Nanobody variants against Mesorhizobium YbgF

The target was the Tol-Pal system protein YbgF from Mesorhizobium, possibly a single domain of it.

Target sequence: MVAALPATDDPEELYRNSYQFILSGDYGTAEQGFRDHIARFPKDAKTADAHYWLGESLLGQQKYRDAAETFLAASKDYPKAKKAPDMLLKLGVSLVGLNQRDVACATFGEIGKRYPNVSGTLKERVKQERALAAC

Starting nanobody: QVQLQESGGGLVQAGGSLRLSCAASGSLGIGSILGWYRQAPGKEREQVAGILNDLITYYADSVKGRFTISRDNDTVYLQMNSLKPEDTAVYYCAARVPETPYSRESTYYWGQGTQVTVSS

The two are predicted to dock like this:
């Protein structure tokens, strides 16, 4: 079966369609869709989130260097986005995938410093990822 | 290939300060970590500080609060304040460069080292 993104000029429709490929685990198609969203709609309200899902698409493909680069750039460009703490968490996960444990551990620690008011759920995710990385 | 050139070492009295510089040339990916290591006589080389891009820094416990790593384009710096005789070592600039997009392996590149001597 060949999965393809429907052509659209609507950033919300493109975002939703790309997200469906995240849910189905078709990370290659999801990557294409979120790259297209970012390139065509750089000022859209969902663009910070699109960068996040691009990173997730790359991480799901085990492209750890590309994922780390994506999350790092997104963290720098969108430090106040709702997903900014999640971008740092996933940067850390990507760095673990690159066997860069020391900097991954520092990245996980940075979340609490930059985003002290994150949800309890995210705090538990950070704790879990630190434990898995043997921080 | 990455080349690293250190400068700024020297002799300083306890409590003093030094600033080390390391010029990096060559191709560095965003997943590359620049940093400083040190090796005292008769001891193993140890990590002192590292920086990913200009966003994530880390420090060995022995230098936290006294040393600051920073980066300006192709140059990484180590500001060393409140120096102690225990900080006497050869300081090496290093770059960890991932080999491929999928690789868990990194290549390490090292500078030649610069001597820091802290007298009582």

The nanobody sat on a largely helical surface. Its CDR2 lay against target L72, K76, L95, V103 to E110 and R114, while CDR1 touched E69, L72, Q100 and V103. CDR3 reached target Q62 to R65 and Q100, and binder Q47, Y58 and R96 converged on target D102.

All structures and effects were computed, with outcomes based on how a model rated each interface, and nothing was measured. Numbering runs sequentially along each chain, without an antibody scheme. The parent is the best design so far.

1. I56->T and Y102->F changed residues that had packed on target V103, A106, T107 and E110, and on Q62 and K63, respectively. Much weaker binding was computed, and no reliable pose emerged. Either a smaller, more polar residue 56 or the missing tyrosine hydroxyl could have been responsible.

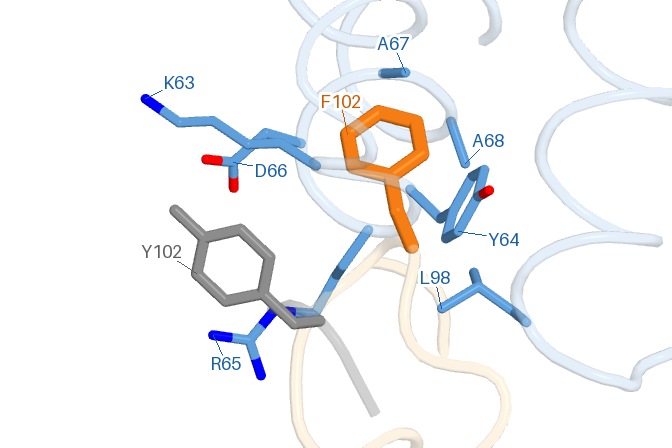
Y102->F, overlaid on the parent's pose near target K63 to A68 and L98, with the old side chain gray, the new one orange and target residues blue. Only one of the repeated predictions is pictured each time, with dashes for its possible hydrogen bonds; the text goes by what most predictions agree on, which may be fewer bonds.

2. I30->W replaced a contact with target E69 and L72, while L55->V altered a residue touching L72, K76 and R114. The pair probably impaired binding severely. The model could not place the variant with confidence; tryptophan may have been too bulky, or valine too short.

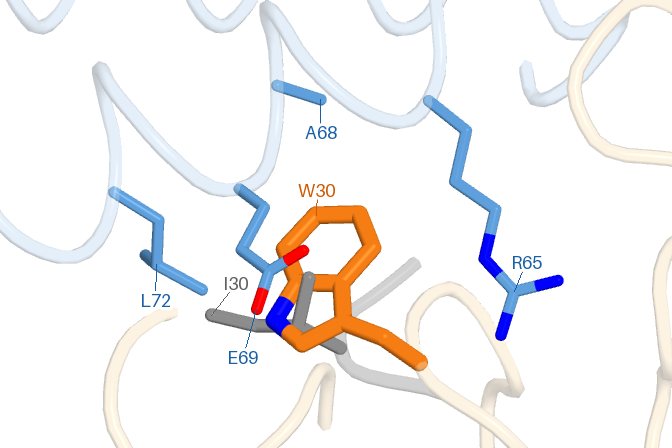
I30->W beside target R65, A68, E69 and L72.

3. G29->S and T100->S changed a glycine without steady target contact and a threonine that grazed target R65. Predicted affinity went up, and this variant became the parent. S29 hydrogen-bonded to target E69 and S100 still grazed R65, while binder I30, N53 and P101 added packing on target A73, K76 and D66, respectively. The hydrogen bond may have helped, though neither edit was tested alone.

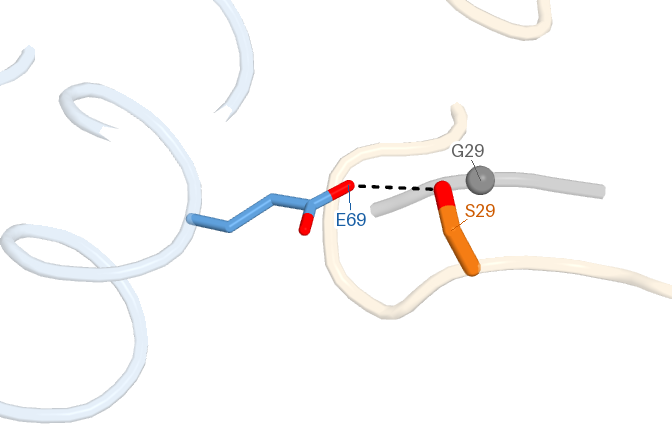
G29->S beside target E69.

4. N53->W and R104->Q replaced hydrogen-bonding residues, the first on target K76 and packed against L72, the second on G97 and N99. Next to the parent, the variant was predicted to bind far worse. With no dependable pose, crowding by tryptophan and loss of arginine's reach both remained possible causes.

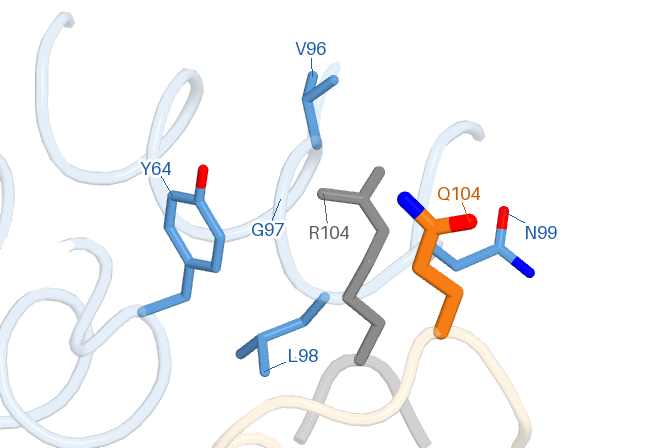
R104->Q near target Y64 and V96 to N99.

5. I30->F and S103->Y put aromatic rings where isoleucine had touched target E69, L72 and A73, and serine had brushed L98. The computed result was much weaker binding, without a trustworthy pose. Together with variant 2, this suggested little room at position 30, although both rings there came with another edit.

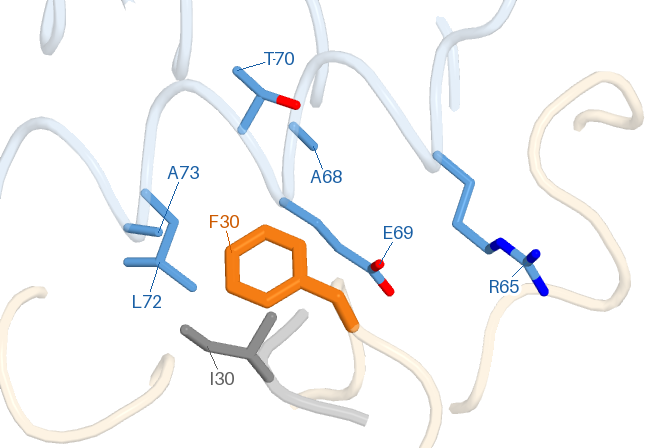
I30->F, overlaid on the parent's pose near target R65, E69, L72 and A73.

6. N53->D changed the asparagine that packed on target L72 and K76 and hydrogen-bonded to K76. It probably impaired binding. Aspartate kept the packing and formed a salt bridge with K76, but binder S29, I30 and Y58 lost contacts with target E69, A73 and D102, respectively. With binder D54 already paired to K76, another charge may have cost more to bury than it returned.

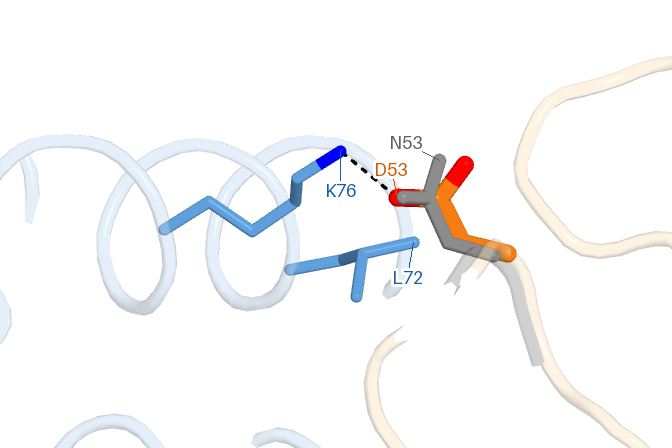
N53->D beside target L72 and K76.

7. G31->T added a side chain where glycine had skimmed target E69 and L72. Modelled affinity rose, making this the parent. T31 packed on target A68 and E69, and binder P98 reached target L98, although the S29 hydrogen bond and the I30 contact with A73 disappeared. Threonine plausibly filled a small gap against the helix.

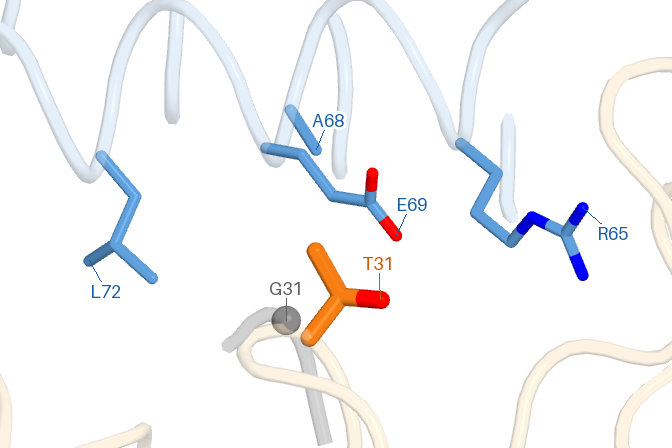
G31->T near target R65, A68, E69 and L72.

8. L55->E altered the leucine on target L72 and R114, and R104->L the arginine hydrogen-bonded to the target G97 backbone. The variant was expected to bind far worse than the parent. E55 formed a salt bridge with R114 but lost L72 packing and the backbone bond to R114, while L104 merely packed on G97. Binder N53 also lost its bond to target K76. The charge pair apparently could not offset these losses.

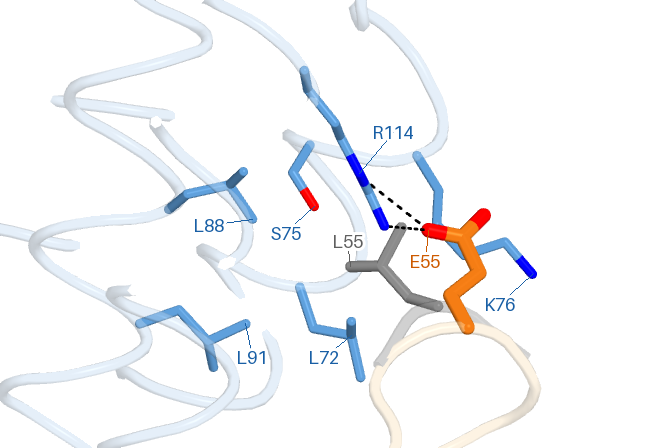
L55->E near target L72, K76, L88, L91 and R114.

9. D54->E lengthened the salt-bridge partner of target K76, and S100->T restored threonine at a marginal contact with target R65. Weaker binding was computed. E54 hardly reached K76, while T100 stayed marginal. The bridge seemed to need aspartate's length, though the reversion may also have mattered.

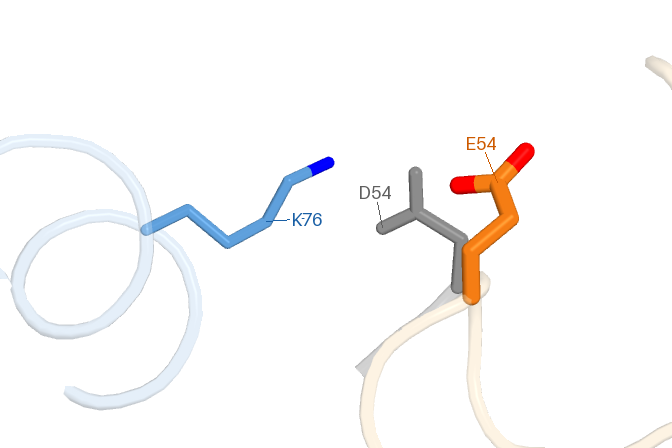
D54->E beside target K76.

10. T31->G removed the side chain on target A68 and E69, and Y108->I changed a residue without steady target contact. Together they probably impaired binding greatly. G31 made only glancing contact and I108 nothing steady. Binder S29 regained target E69, but binder R96 lost its salt bridge to target D102. The drop fitted the benefit of T31, with a possible indirect cost from I108.

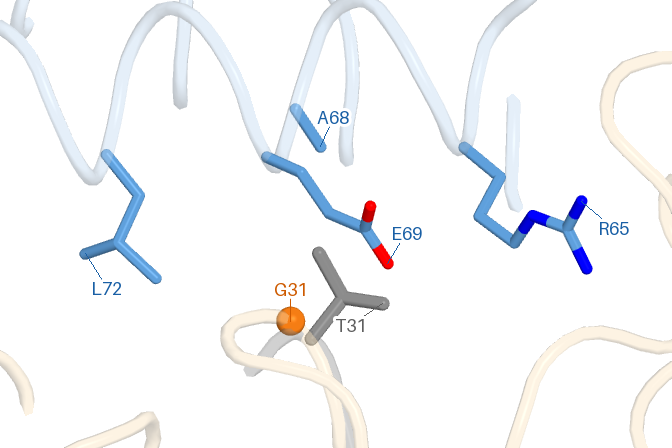
T31->G near target R65, A68, E69 and L72.

11. L55->N and Y102->F changed the residues packed on target L72 and R114, and on K63, respectively. Under these edits, predicted affinity went down. F102 kept K63, whereas N55 retained only the backbone bond to R114, and binder N53 lost its bond to target K76. As in variant 8, losing leucine's nonpolar packing was a likely cost.

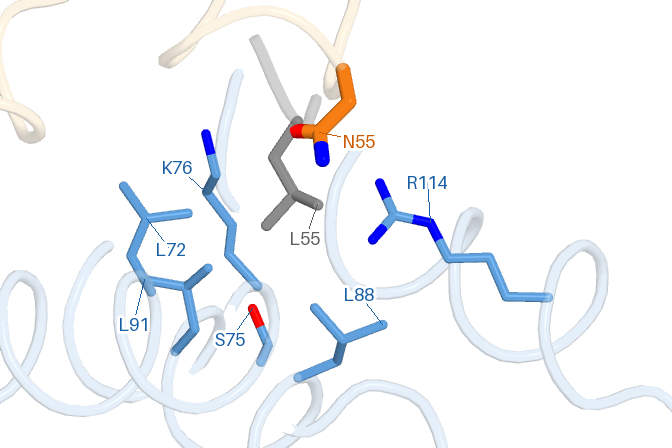
L55->N near target L72, K76, L88, L91 and R114.

12. I33->V trimmed a residue on target Q100 and V103, while S106->T altered a hydrogen-bond partner of Q100. The variant was predicted to bind about as well as the parent, which was retained. V33 kept only V103, T106 grazed L98 and Q100, and binder L52 lost target V103. A new backbone bond from binder E99 to target R65 may have compensated.

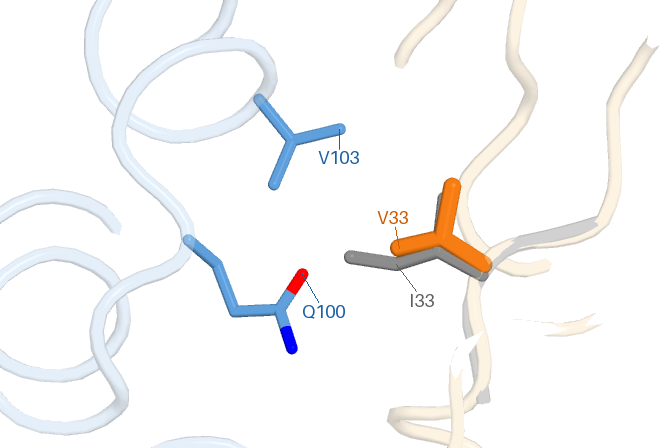
I33->V beside target Q100 and V103.

13. L52->K changed the leucine among target L72, L91, L95 and V103, and I56->L reshaped the residue on V103, A106, T107 and E110. Computed binding was far weaker, and the pose was uncertain. Burying lysine in that hydrophobic patch was a likely penalty, though the altered branching at 56 could have contributed.

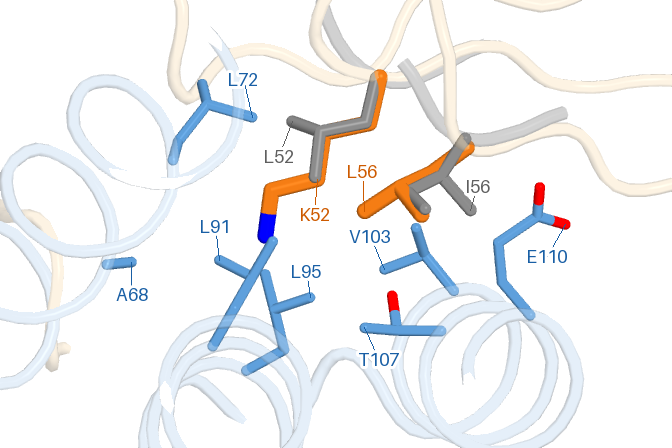
L52->K and I56->L, overlaid on the parent's pose near target L72, L91, L95, V103, T107 and E110.

14. D54->L replaced the acid paired with target K76, and P98->A the proline on target R65 and L98. These edits probably impaired binding. L54 made no steady contact. A98 lost L98 but kept R65 and, like binder E99, gained a backbone bond to it. As in variant 9, the missing salt bridge offered a plausible explanation.

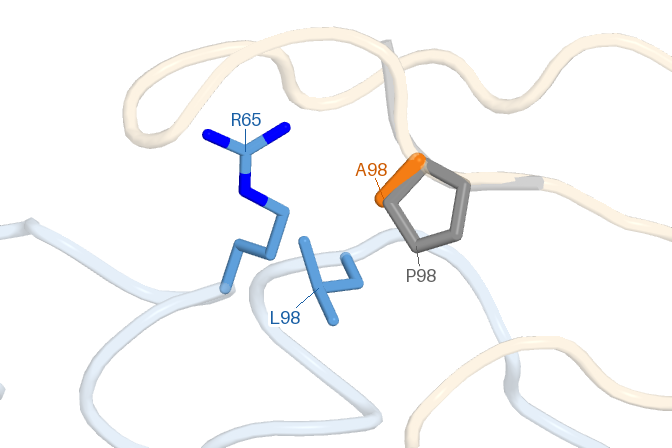
P98->A beside target R65 and L98.

15. L52->S and I56->T shrank the residues covering target L72, L91, L95 and V103 to E110. Predicted affinity fell sharply, leaving no credible pose. Small polar side chains presumably covered this largely nonpolar surface poorly.

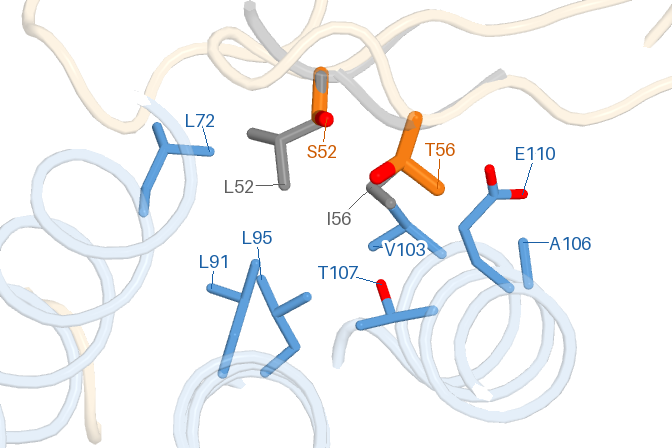
L52->S and I56->T, overlaid on the parent's pose near target L72, L91, L95, V103, A106, T107 and E110.

16. I33->G removed the side chain on target Q100 and V103, while P101->Y replaced a proline that packed on R65 and D66 and made backbone bonds with Y64 and R65. Modelled binding was far worse than the parent's. G33 had no steady contact, and binder S106 lost target Q100. Y101 hydrogen-bonded to K63 but gave up the backbone bonds. Lost packing and a changed loop shape could both have contributed.

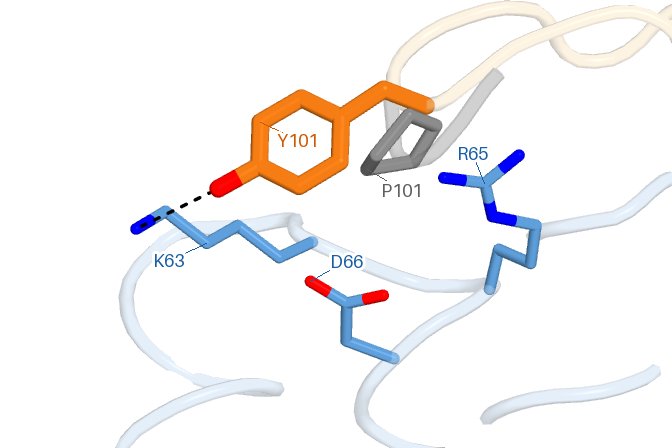
P101->Y near target K63, R65 and D66.

17. P98->H and S106->P changed the proline on target R65 and L98 and the serine bonded to target Q100. Tighter binding was computed, and both edits were kept. H98 packed on R65, L98 and Q100, bonding to R65 through its own backbone and also to the L98 backbone. P106 only brushed L98 and Q100. Binder E99, R104 and E105 gained contacts with target R65, Y64 and N99, respectively, while P101 lost its backbone bonds. CDR3 seemed to have resettled favorably, through either edit or both.

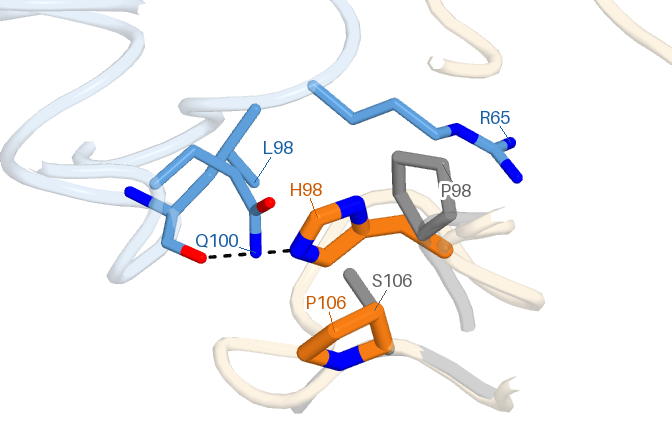
P98->H and S106->P near target R65, L98 and Q100.

Variant 17 was the best overall, with a confidently modelled interface and far better predicted binding than the start. It carried G29->S, G31->T, P98->H, T100->S and S106->P.

Final nanobody: QVQLQESGGGLVQAGGSLRLSCAASGSLSITSILGWYRQAPGKEREQVAGILNDLITYYADSVKGRFTISRDNDTVYLQMNSLKPEDTAVYYCAARVHESPYSREPTYYWGQGTQVTVSS

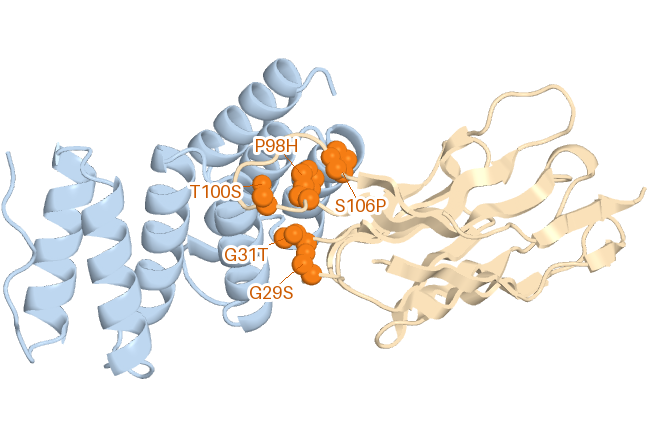
The final complex, with the target pale blue, the binder pale orange and side chains changed from the start as orange spheres.

For this target, the predictions favored aliphatic side chains at binder L52, L55 and I56, over the surface running from target L72 and L95 to T107 and R114. Target K76 was best served by neutral N53 beside the short acid D54, and target D102 was held throughout the parents' start and end points by binder Q47, Y58 and R96. In CDR1, the predictions favored compact packing: I30 on target E69 and L72, T31 on A68 and E69, and isoleucine or valine at 33 on V103. In CDR3, they favored H98 together with P106, and hydrogen bonds from binder H98, E99, R104 and E105 to target R65 and G97 to N99.

The changes to avoid, on these predictions, were aromatic bulk at 30 or 53, polar or charged residues at 52, 55 and 56, glycine at 31 or 33, and added salt bridges that displaced existing contacts. Most of this evidence came from paired edits; only the gain from T31 and the cost of D53 were isolated.